# Designing a nanobody against a bacterial transcriptional regulator

The target is a transcriptional regulator from Pseudomonadota, or possibly one domain of it.

Target sequence: MKKTAAPADSGKPIEPILPRVGLSKWAQIAPFIPMCRESWRKLGLAGKAPQPIRMSRTHSCYSNAEVHWWLQHPLGYAMAPHEGQEAA

Starting nanobody: QVQLVESGGGSVQAGGSLRLSCAASGYTDSIISMAWFRQAPGKGDERVAVIYTKEGFTNYADSVKGRFTISQDNAKNTVYLQMNSLKPEDTALYYCASLYLDSYGNAVYNWGQGTQVTVSS

Computed backbone of the complex, before any changes:
Amino acid sequence: MKKTAAPADSGKPIEPILPRVGLSKWAQIAPFIPMCRESWRKLGLAGKAPQPIRMSRTHSCYSNAEVHWWLQHPLGYAMAPHEGQEAA
Amino acid sequence: QVQLVESGGGSVQAGGSLRLSCAASGYTDSIISMAWFRQAPGKGDERVAVIYTKEGFTNYADSVKGRFTISQDNAKNTVYLQMNSLKPEDTALYYCASLYLDSYGNAVYNWGQGTQVTVSS
């Protein structure tokens, strides 16, 4: 068997990428989050991870910039102003 | 680029222990976290442990909590997975992954080739 771009993960697509800006749904950020969705939700309620942005009654997203900030500072994350809170 | 080399796999009896190593080389300053994944026959990939190398944050899959420990040696750019109280269901190809920032600032994964762990009853 030959691998070309991604590890041999039984036919999974080529590596996911999390862009540094924009919005993503849970399914798009999940590969980068080191815990299950429920644990992530609880961290967000405690102010220790990004909370979702409600786009409509049935839609919510995460800021990629906020997720990137958390990924780089998971213990030091705060809801204080940082690059992910800038006006779009 | 980051290159990853795993070692330490093998065969053990249930209840035994193994320690896996993953050595990273190349542009290791861009690494956000190092993780261990496993793929059992006929199953999808499972992230079993992760360590954020600069702050030391760790997390584990429920299936391995209390039995596996991820750790690092920053001087050697190496992470370890100590696997205790092994069970036959832990049999899998274990591979290391790094989450790193590419030149555009995007978060992406890089993968090792894997090391086989087989636990017999």
């Amino acid at each position: 068997m030959k691998k070309t771009a991604a590890p041999a993960d039984s036919g999974k697509p080529i590596e996911p990428i999390l862009p540094r800006v924009g919005l993503s749904k849970w399914a798009q950020i999940a590969p980068f989050i080191p815990m299950c969705r429920e644990s992530w939700r609880k961290l967000g309620l405690a102010g220790k991870a990004p909370q979702p942005i409600r786009m409509s009654r049935t839609h919510s997203c995460y800021s990629n910039a906020e997720v990137h900030w958390w990924l780089q500072h998971p213990l030091g994350y705060a809801m204080a102003p940082h690059e992910g809170q800038e006006a779009a | 680029q980051v290159q990853l080399v795993e070692s330490g796999g093998g065969s053990v009896q249930a209840g035994g222990s193994l320690r896996l190593s993953c050595a990273a080389s190349g542009y290791t300053d861009s690494i956000i976290s190092m993780a261990w994944f496993r793929q059992a026959p006929g199953k999808g990939d499972e992230r079993v442990a992760v360590i954020y190398t600069k702050e030391g944050f760790t997390n584990y899959a429920d299936s391995v909590k209390g039995r596996f420990t991820i750790s690092q040696d920053n001087a050697k750019n190496t992470v370890y997975l100590q696997m205790n109280s092994l069970k036959p269901e832990d049999t899998a190809l274990y591979y290391c992954a790094s989450l790193y920032l590419d030149s555009y600032g995007n978060a992406v994964y890089n993968w090792g080739q894997g090391t086989q762990v087989t636990v017999s009853s």

The site spans three main stretches of the target: the E15–R20 loop, the P31–M35 segment, and a largely helical region from H68 to G76. All binding outcomes and structures here come from computational prediction, not measurement. Each design is made from, and compared with, the best one so far, called the parent. Mutations are always in the binder.

1. What happens with I32Y/Y104F, in CDR1 and CDR3? Result: The pair is predicted to be neutral, so the parent stays. Binder Y32 keeps the contact with target L71, reaches Q72 and hydrogen-bonds to H68. Meanwhile, binder positions 104 and 106 lose their hydrogen bonds to target R20, so gains and losses may cancel.

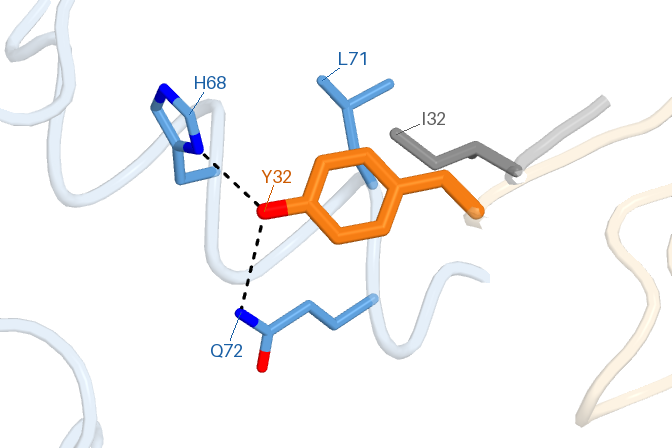
I32Y beside target H68, L71 and Q72, with the old side chain gray, the new one orange and target residues blue. Only one of the repeated predictions is pictured each time, with dashes for its possible hydrogen bonds; the text follows the consensus of the predictions, so the two can differ.

2. How does V50T/V108A, replacing valines in CDR2 and CDR3, fare? Result: It is predicted to be beneficial and becomes the parent. Binder T50, similar in shape to valine but more polar, still rests against target P34. Binder V108 lay against target I17, whereas the smaller A108 only grazes P16, I17 and F32. These contacts do not explain the gain.

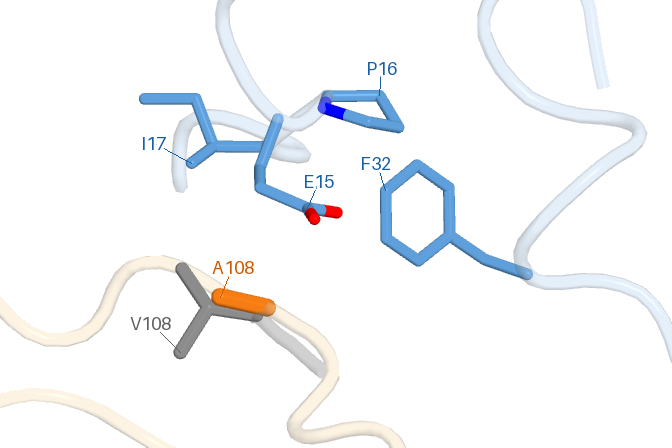
V108A with target E15, P16, I17 and F32.

3. What does G105R, adding a long, charged side chain to CDR3, do? Result: The mutation is predicted to be tolerated without benefit, and is not kept. Like glycine, the arginine only brushes target R20 and H68, apparently finding no partner.

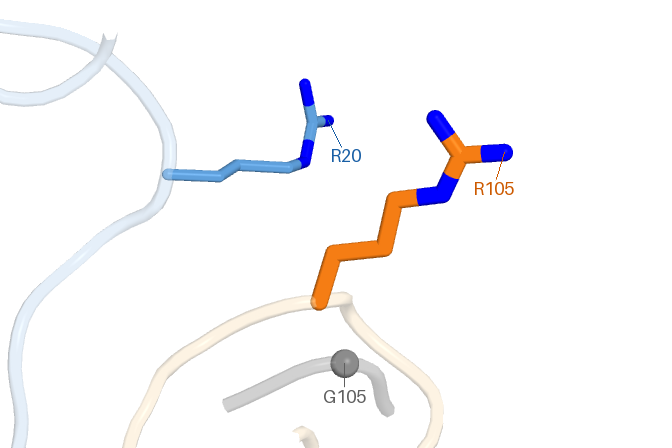
G105R near target R20.

4. What about tryptophan there, as part of I32T/G105W? Result: This design is predicted to be severely damaging. In the parent, binder I32 touches target L71 and G105 lies near target R20 and H68; the variant cannot be placed reliably. A lost hydrophobic contact or crowding by the rigid tryptophan ring could be responsible.

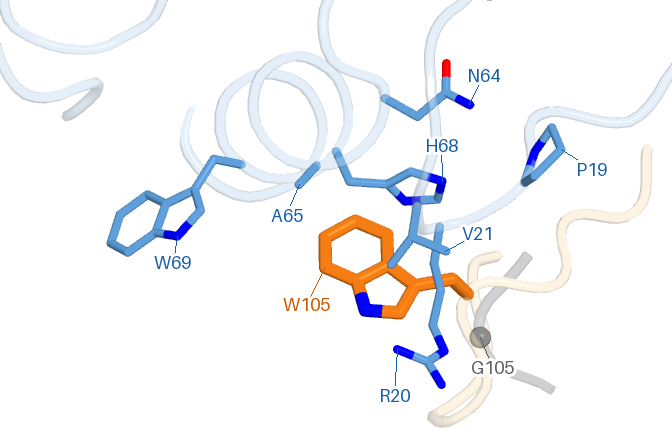
G105W overlaid on the parent's pose, near target R20, H68 and W69.

5. How does I32F do on its own? Result: It is predicted to be deleterious. The new ring still meets target L71, but binder L99 loses its own contact with that residue. Binder Y52 and A107 gain contacts with target F32, which seemingly do not compensate.

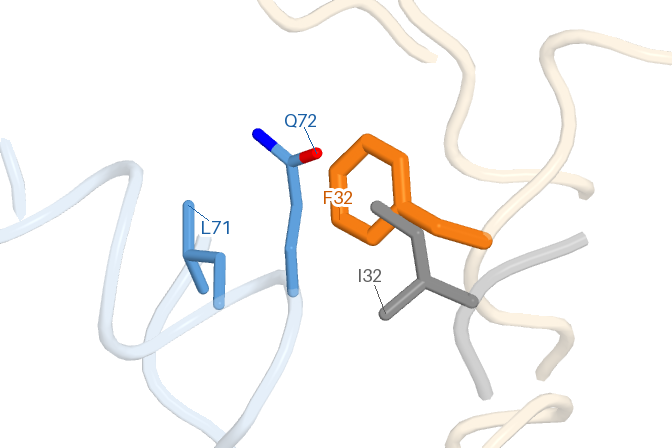
I32F beside target L71 and Q72.

6. What follows from L101N/N106Q in CDR3? Result: A strongly deleterious effect is predicted, with no dependable binding geometry. Binder L101 only skims target H68 and Q72, but N106 lies against target I17 and P19 and hydrogen-bonds to the R20 backbone. Lengthening that amide may spoil its fit, though neither mutation is tested alone.

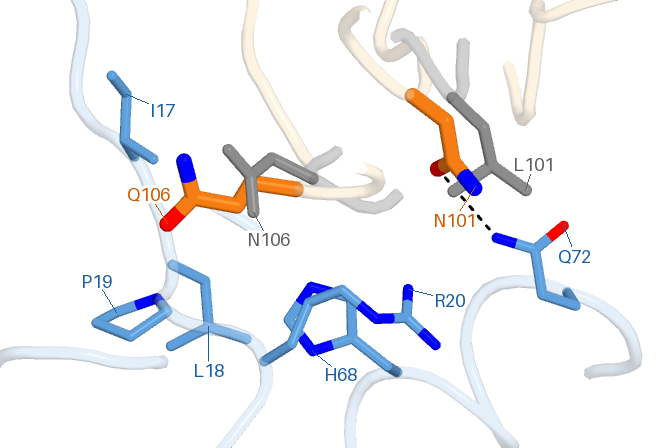
L101N/N106Q with target I17–R20, H68 and Q72.

7. Does N59R in CDR2 make a difference? Result: It is predicted to be advantageous and is carried forward. Binder N59 contacts target P34, while R59 reaches both P34 and M35. Arginine's long side chain probably covers more of this nonpolar patch.

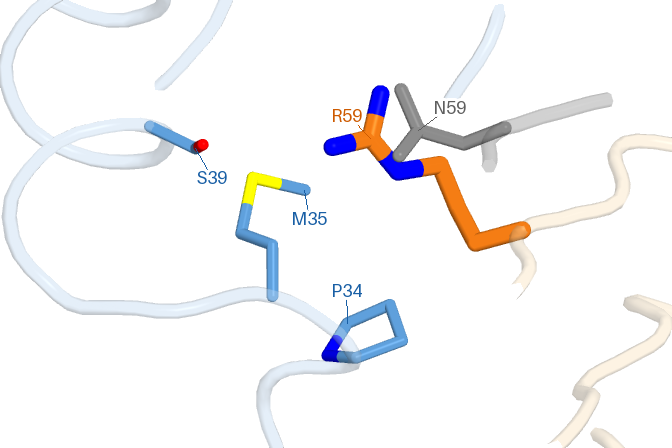
N59R with target P34, M35 and S39.

8. What is the effect of T50R/Y109M? Result: The combination is predicted to be highly damaging, leaving the binder's placement uncertain. In the parent, T50 sits against target P34, while binder Y109 contacts target F32 and hydrogen-bonds to the P31 backbone. Arginine may be too large, and methionine may substitute poorly for a ring.

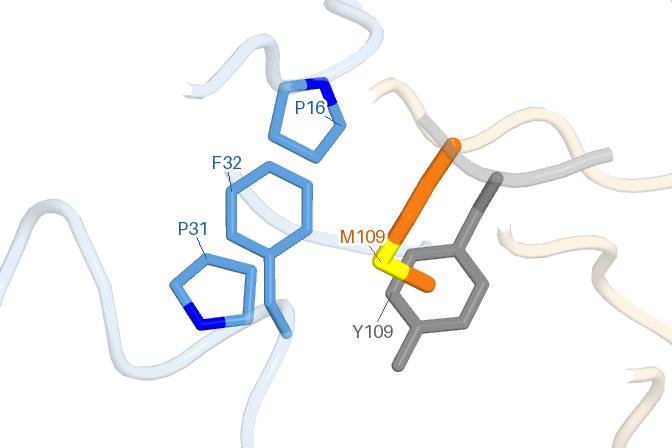
Y109M with target P16, P31 and F32.

9. What does Y109G do alone? Result: This mutation is predicted to be strongly deleterious, and no reliable complex emerges. Glycine has no side chain to meet target F32 or the P31 backbone, and its flexibility may also loosen CDR3.

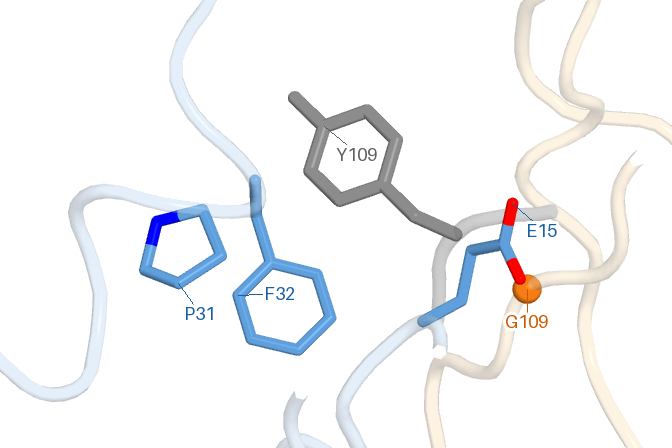
Y109G with target E15, P31 and F32.

10. How about exchanging one ring for another, with F57Y/Y109H? Result: The pair is predicted to be beneficial, and both mutations join the parent. Binder Y57 keeps the contacts with target W70, P74 and L75, and binder E55 gains one with P74. Binder H109 stays against target F32 without the hydrogen bond to P31, suggesting that this bond is dispensable. Neither mutation can be credited separately.

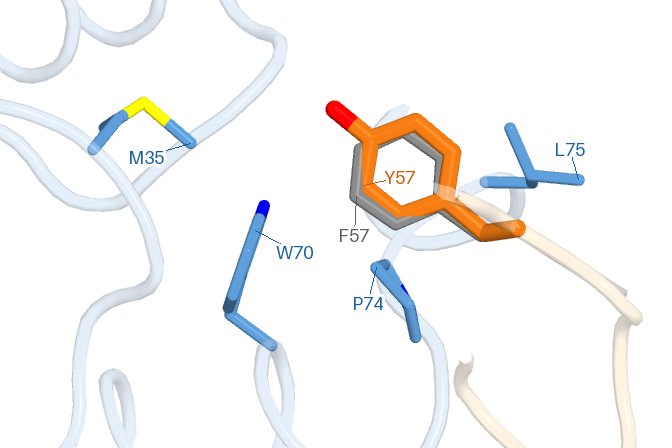
F57Y among target M35, W70, P74 and L75.

11. What comes of T50R/Y57F? Result: It is predicted to be severely damaging, with no trustworthy arrangement of the two chains. Phenylalanine at binder position 57 fitted against target W70, P74 and L75 in earlier parents. Suspicion therefore falls on T50R, shared with design 8, which may crowd target P34.

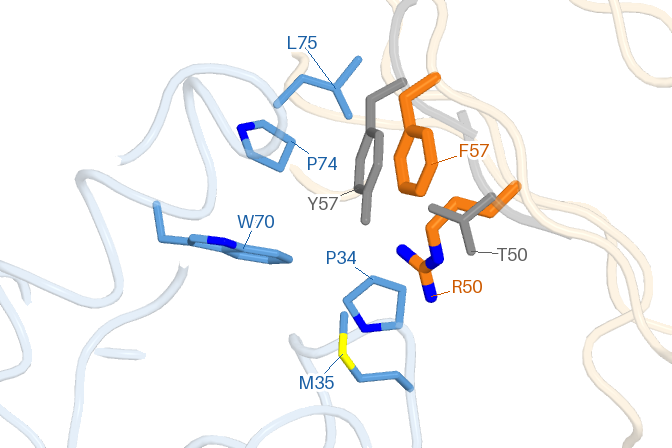
T50R/Y57F with target P34, M35, W70, P74 and L75.

12. How does the interface respond to L99W/A107S in CDR3? Result: The mutations are predicted to be highly deleterious together, and the binding mode is unresolved. In the parent, L99 bridges target F32 and L71, where tryptophan may not fit. Binder A107 hydrogen-bonds to target L18 backbone to backbone, which serine could in principle also do.

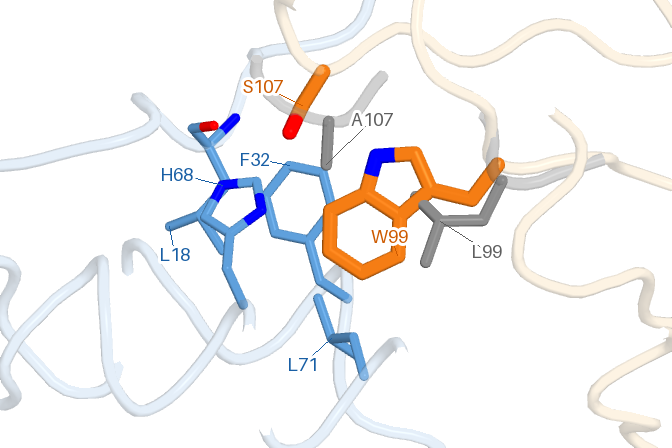
L99W/A107S overlaid on the parent's pose, with target L18, F32, H68 and L71.

13. What if Y52F/E55D trims two CDR2 side chains? Result: This is predicted to be advantageous, giving a new parent. Binder F52 retains the contacts with target P34, W70, L71 and P74. Binder D55 still touches target L75 and hydrogen-bonds to its backbone, but gives up H73 and P74. Removing a hydroxyl may suit the nonpolar surroundings, or the shorter acid may hold its bond more easily.

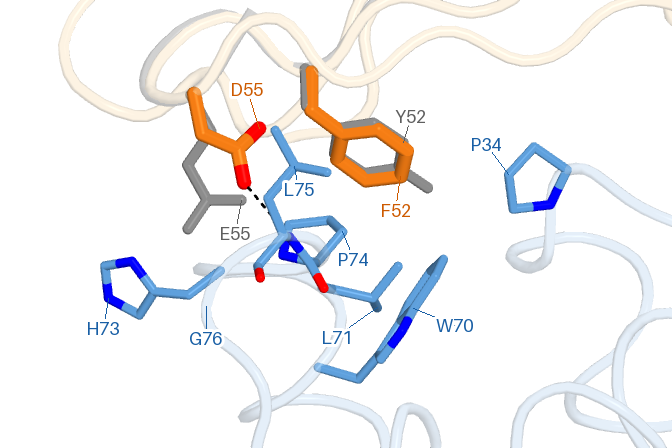
Y52F/E55D with target P34, W70, L71 and H73–G76.

14. Where does K54D/N106H lead? Result: The prediction is strongly damaging, and the binder has no convincing position. Binder K54 only grazes target Q72, although reversing its charge could matter. As in design 6, replacing binder N106 may disturb the fit against target I17, P19 and R20.

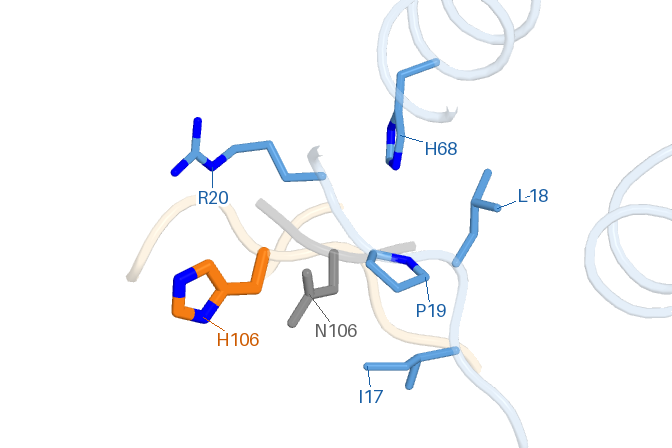
N106H overlaid on the parent's pose, with target I17–R20 and H68.

15. What does I32K/D55H bring? Result: It is predicted to be severely deleterious, with a complex too uncertain to interpret. Lysine puts a charge where binder I32 meets hydrophobic target L71, and histidine replaces the carboxylate bonded to the target L75 backbone. Either could account for the loss.

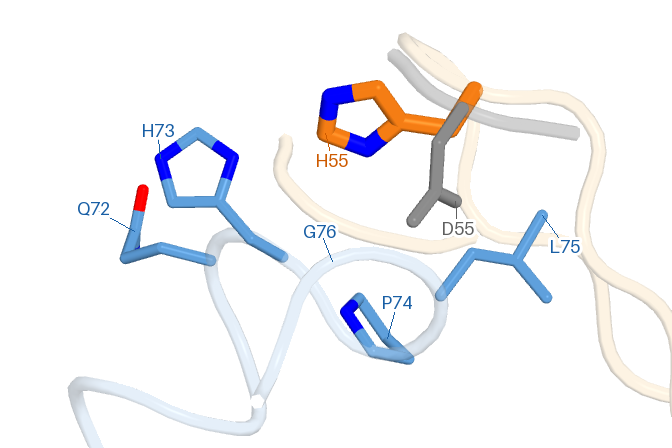
D55H overlaid on the parent's pose, with target Q72–G76.

16. How does Y57P/G105A turn out? Result: The design is predicted to be highly damaging. Binder P57 still touches target P74 and L75 but loses W70, and binder D55 loses its hydrogen bond to L75. Binder A105 remains peripheral, and I32 gains a contact with target Q72. Proline plausibly distorts CDR2 as well as removing the aromatic ring.

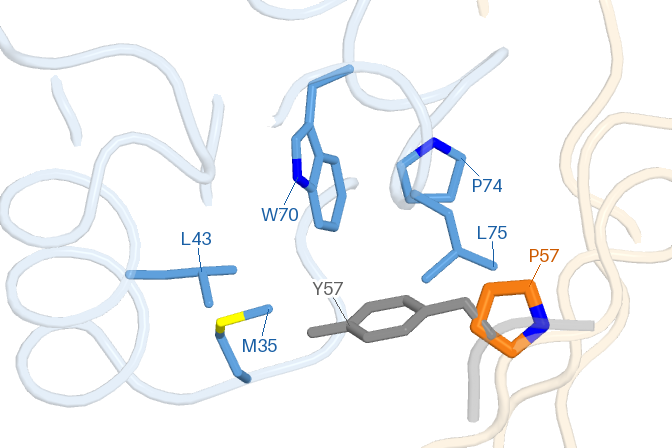
Y57P with target M35, L43, W70, P74 and L75.

17. What happens with F52Y/G105N? Result: It is predicted to be strongly deleterious. Binder Y52 meets the same target residues as F52, and N105 hardly engages the target. The binder shifts, with its D55, A107 and H109 gaining contacts to target P74, F32 and P31, respectively. The contacts do not explain the decline, particularly since earlier parents carry Y52 and position 105 tolerates arginine.

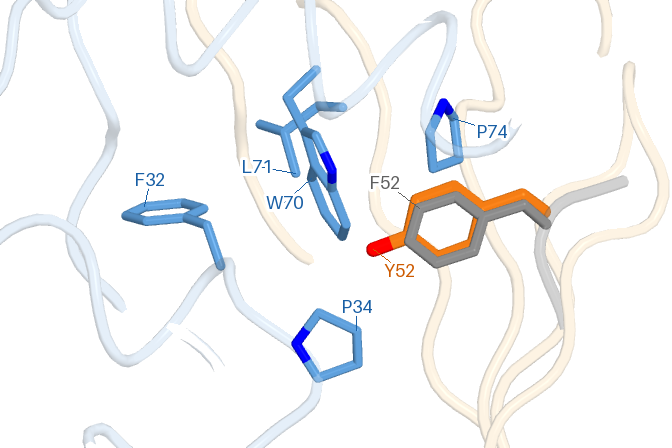
F52Y with target F32, P34, W70, L71 and P74.

The best overall is design 13, which carries V50T/Y52F/E55D/F57Y/N59R/V108A/Y109H. Together, these mutations are predicted to be highly advantageous relative to the start.

Final nanobody: QVQLVESGGGSVQAGGSLRLSCAASGYTDSIISMAWFRQAPGKGDERVATIFTKDGYTRYADSVKGRFTISQDNAKNTVYLQMNSLKPEDTALYYCASLYLDSYGNAAHNWGQGTQVTVSS

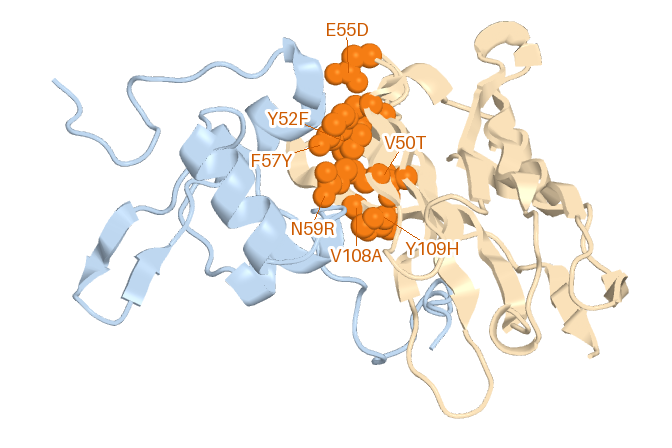
The final complex, with the target pale blue, the binder pale orange and side chains that differ from the start as orange spheres.

What does this target want from a binder? The predictions favor covering its nonpolar surface around P34, W70, L71, P74 and L75, using aromatic rings at binder positions 52 and 57 and a compact residue at 50. Binder R59 extends that coverage to target M35, and an acid at binder position 55 bonds to the target L75 backbone. They also favor keeping the binder's aliphatic I32 and L99 against target L71, and a ring at 109 against target F32. Binder N106 and A107 hold the backbone of the target's L18–R20 stretch, while framework R47, never varied, bonds to the target P31 backbone.

The clearest things to avoid in the binder are glycine at 109 and, less severely, phenylalanine at 32. On the weaker evidence of paired mutations, the predictions also disfavor arginine at 50, proline at 57, tryptophan at 99 or 105, threonine or lysine at 32, and replacing N106.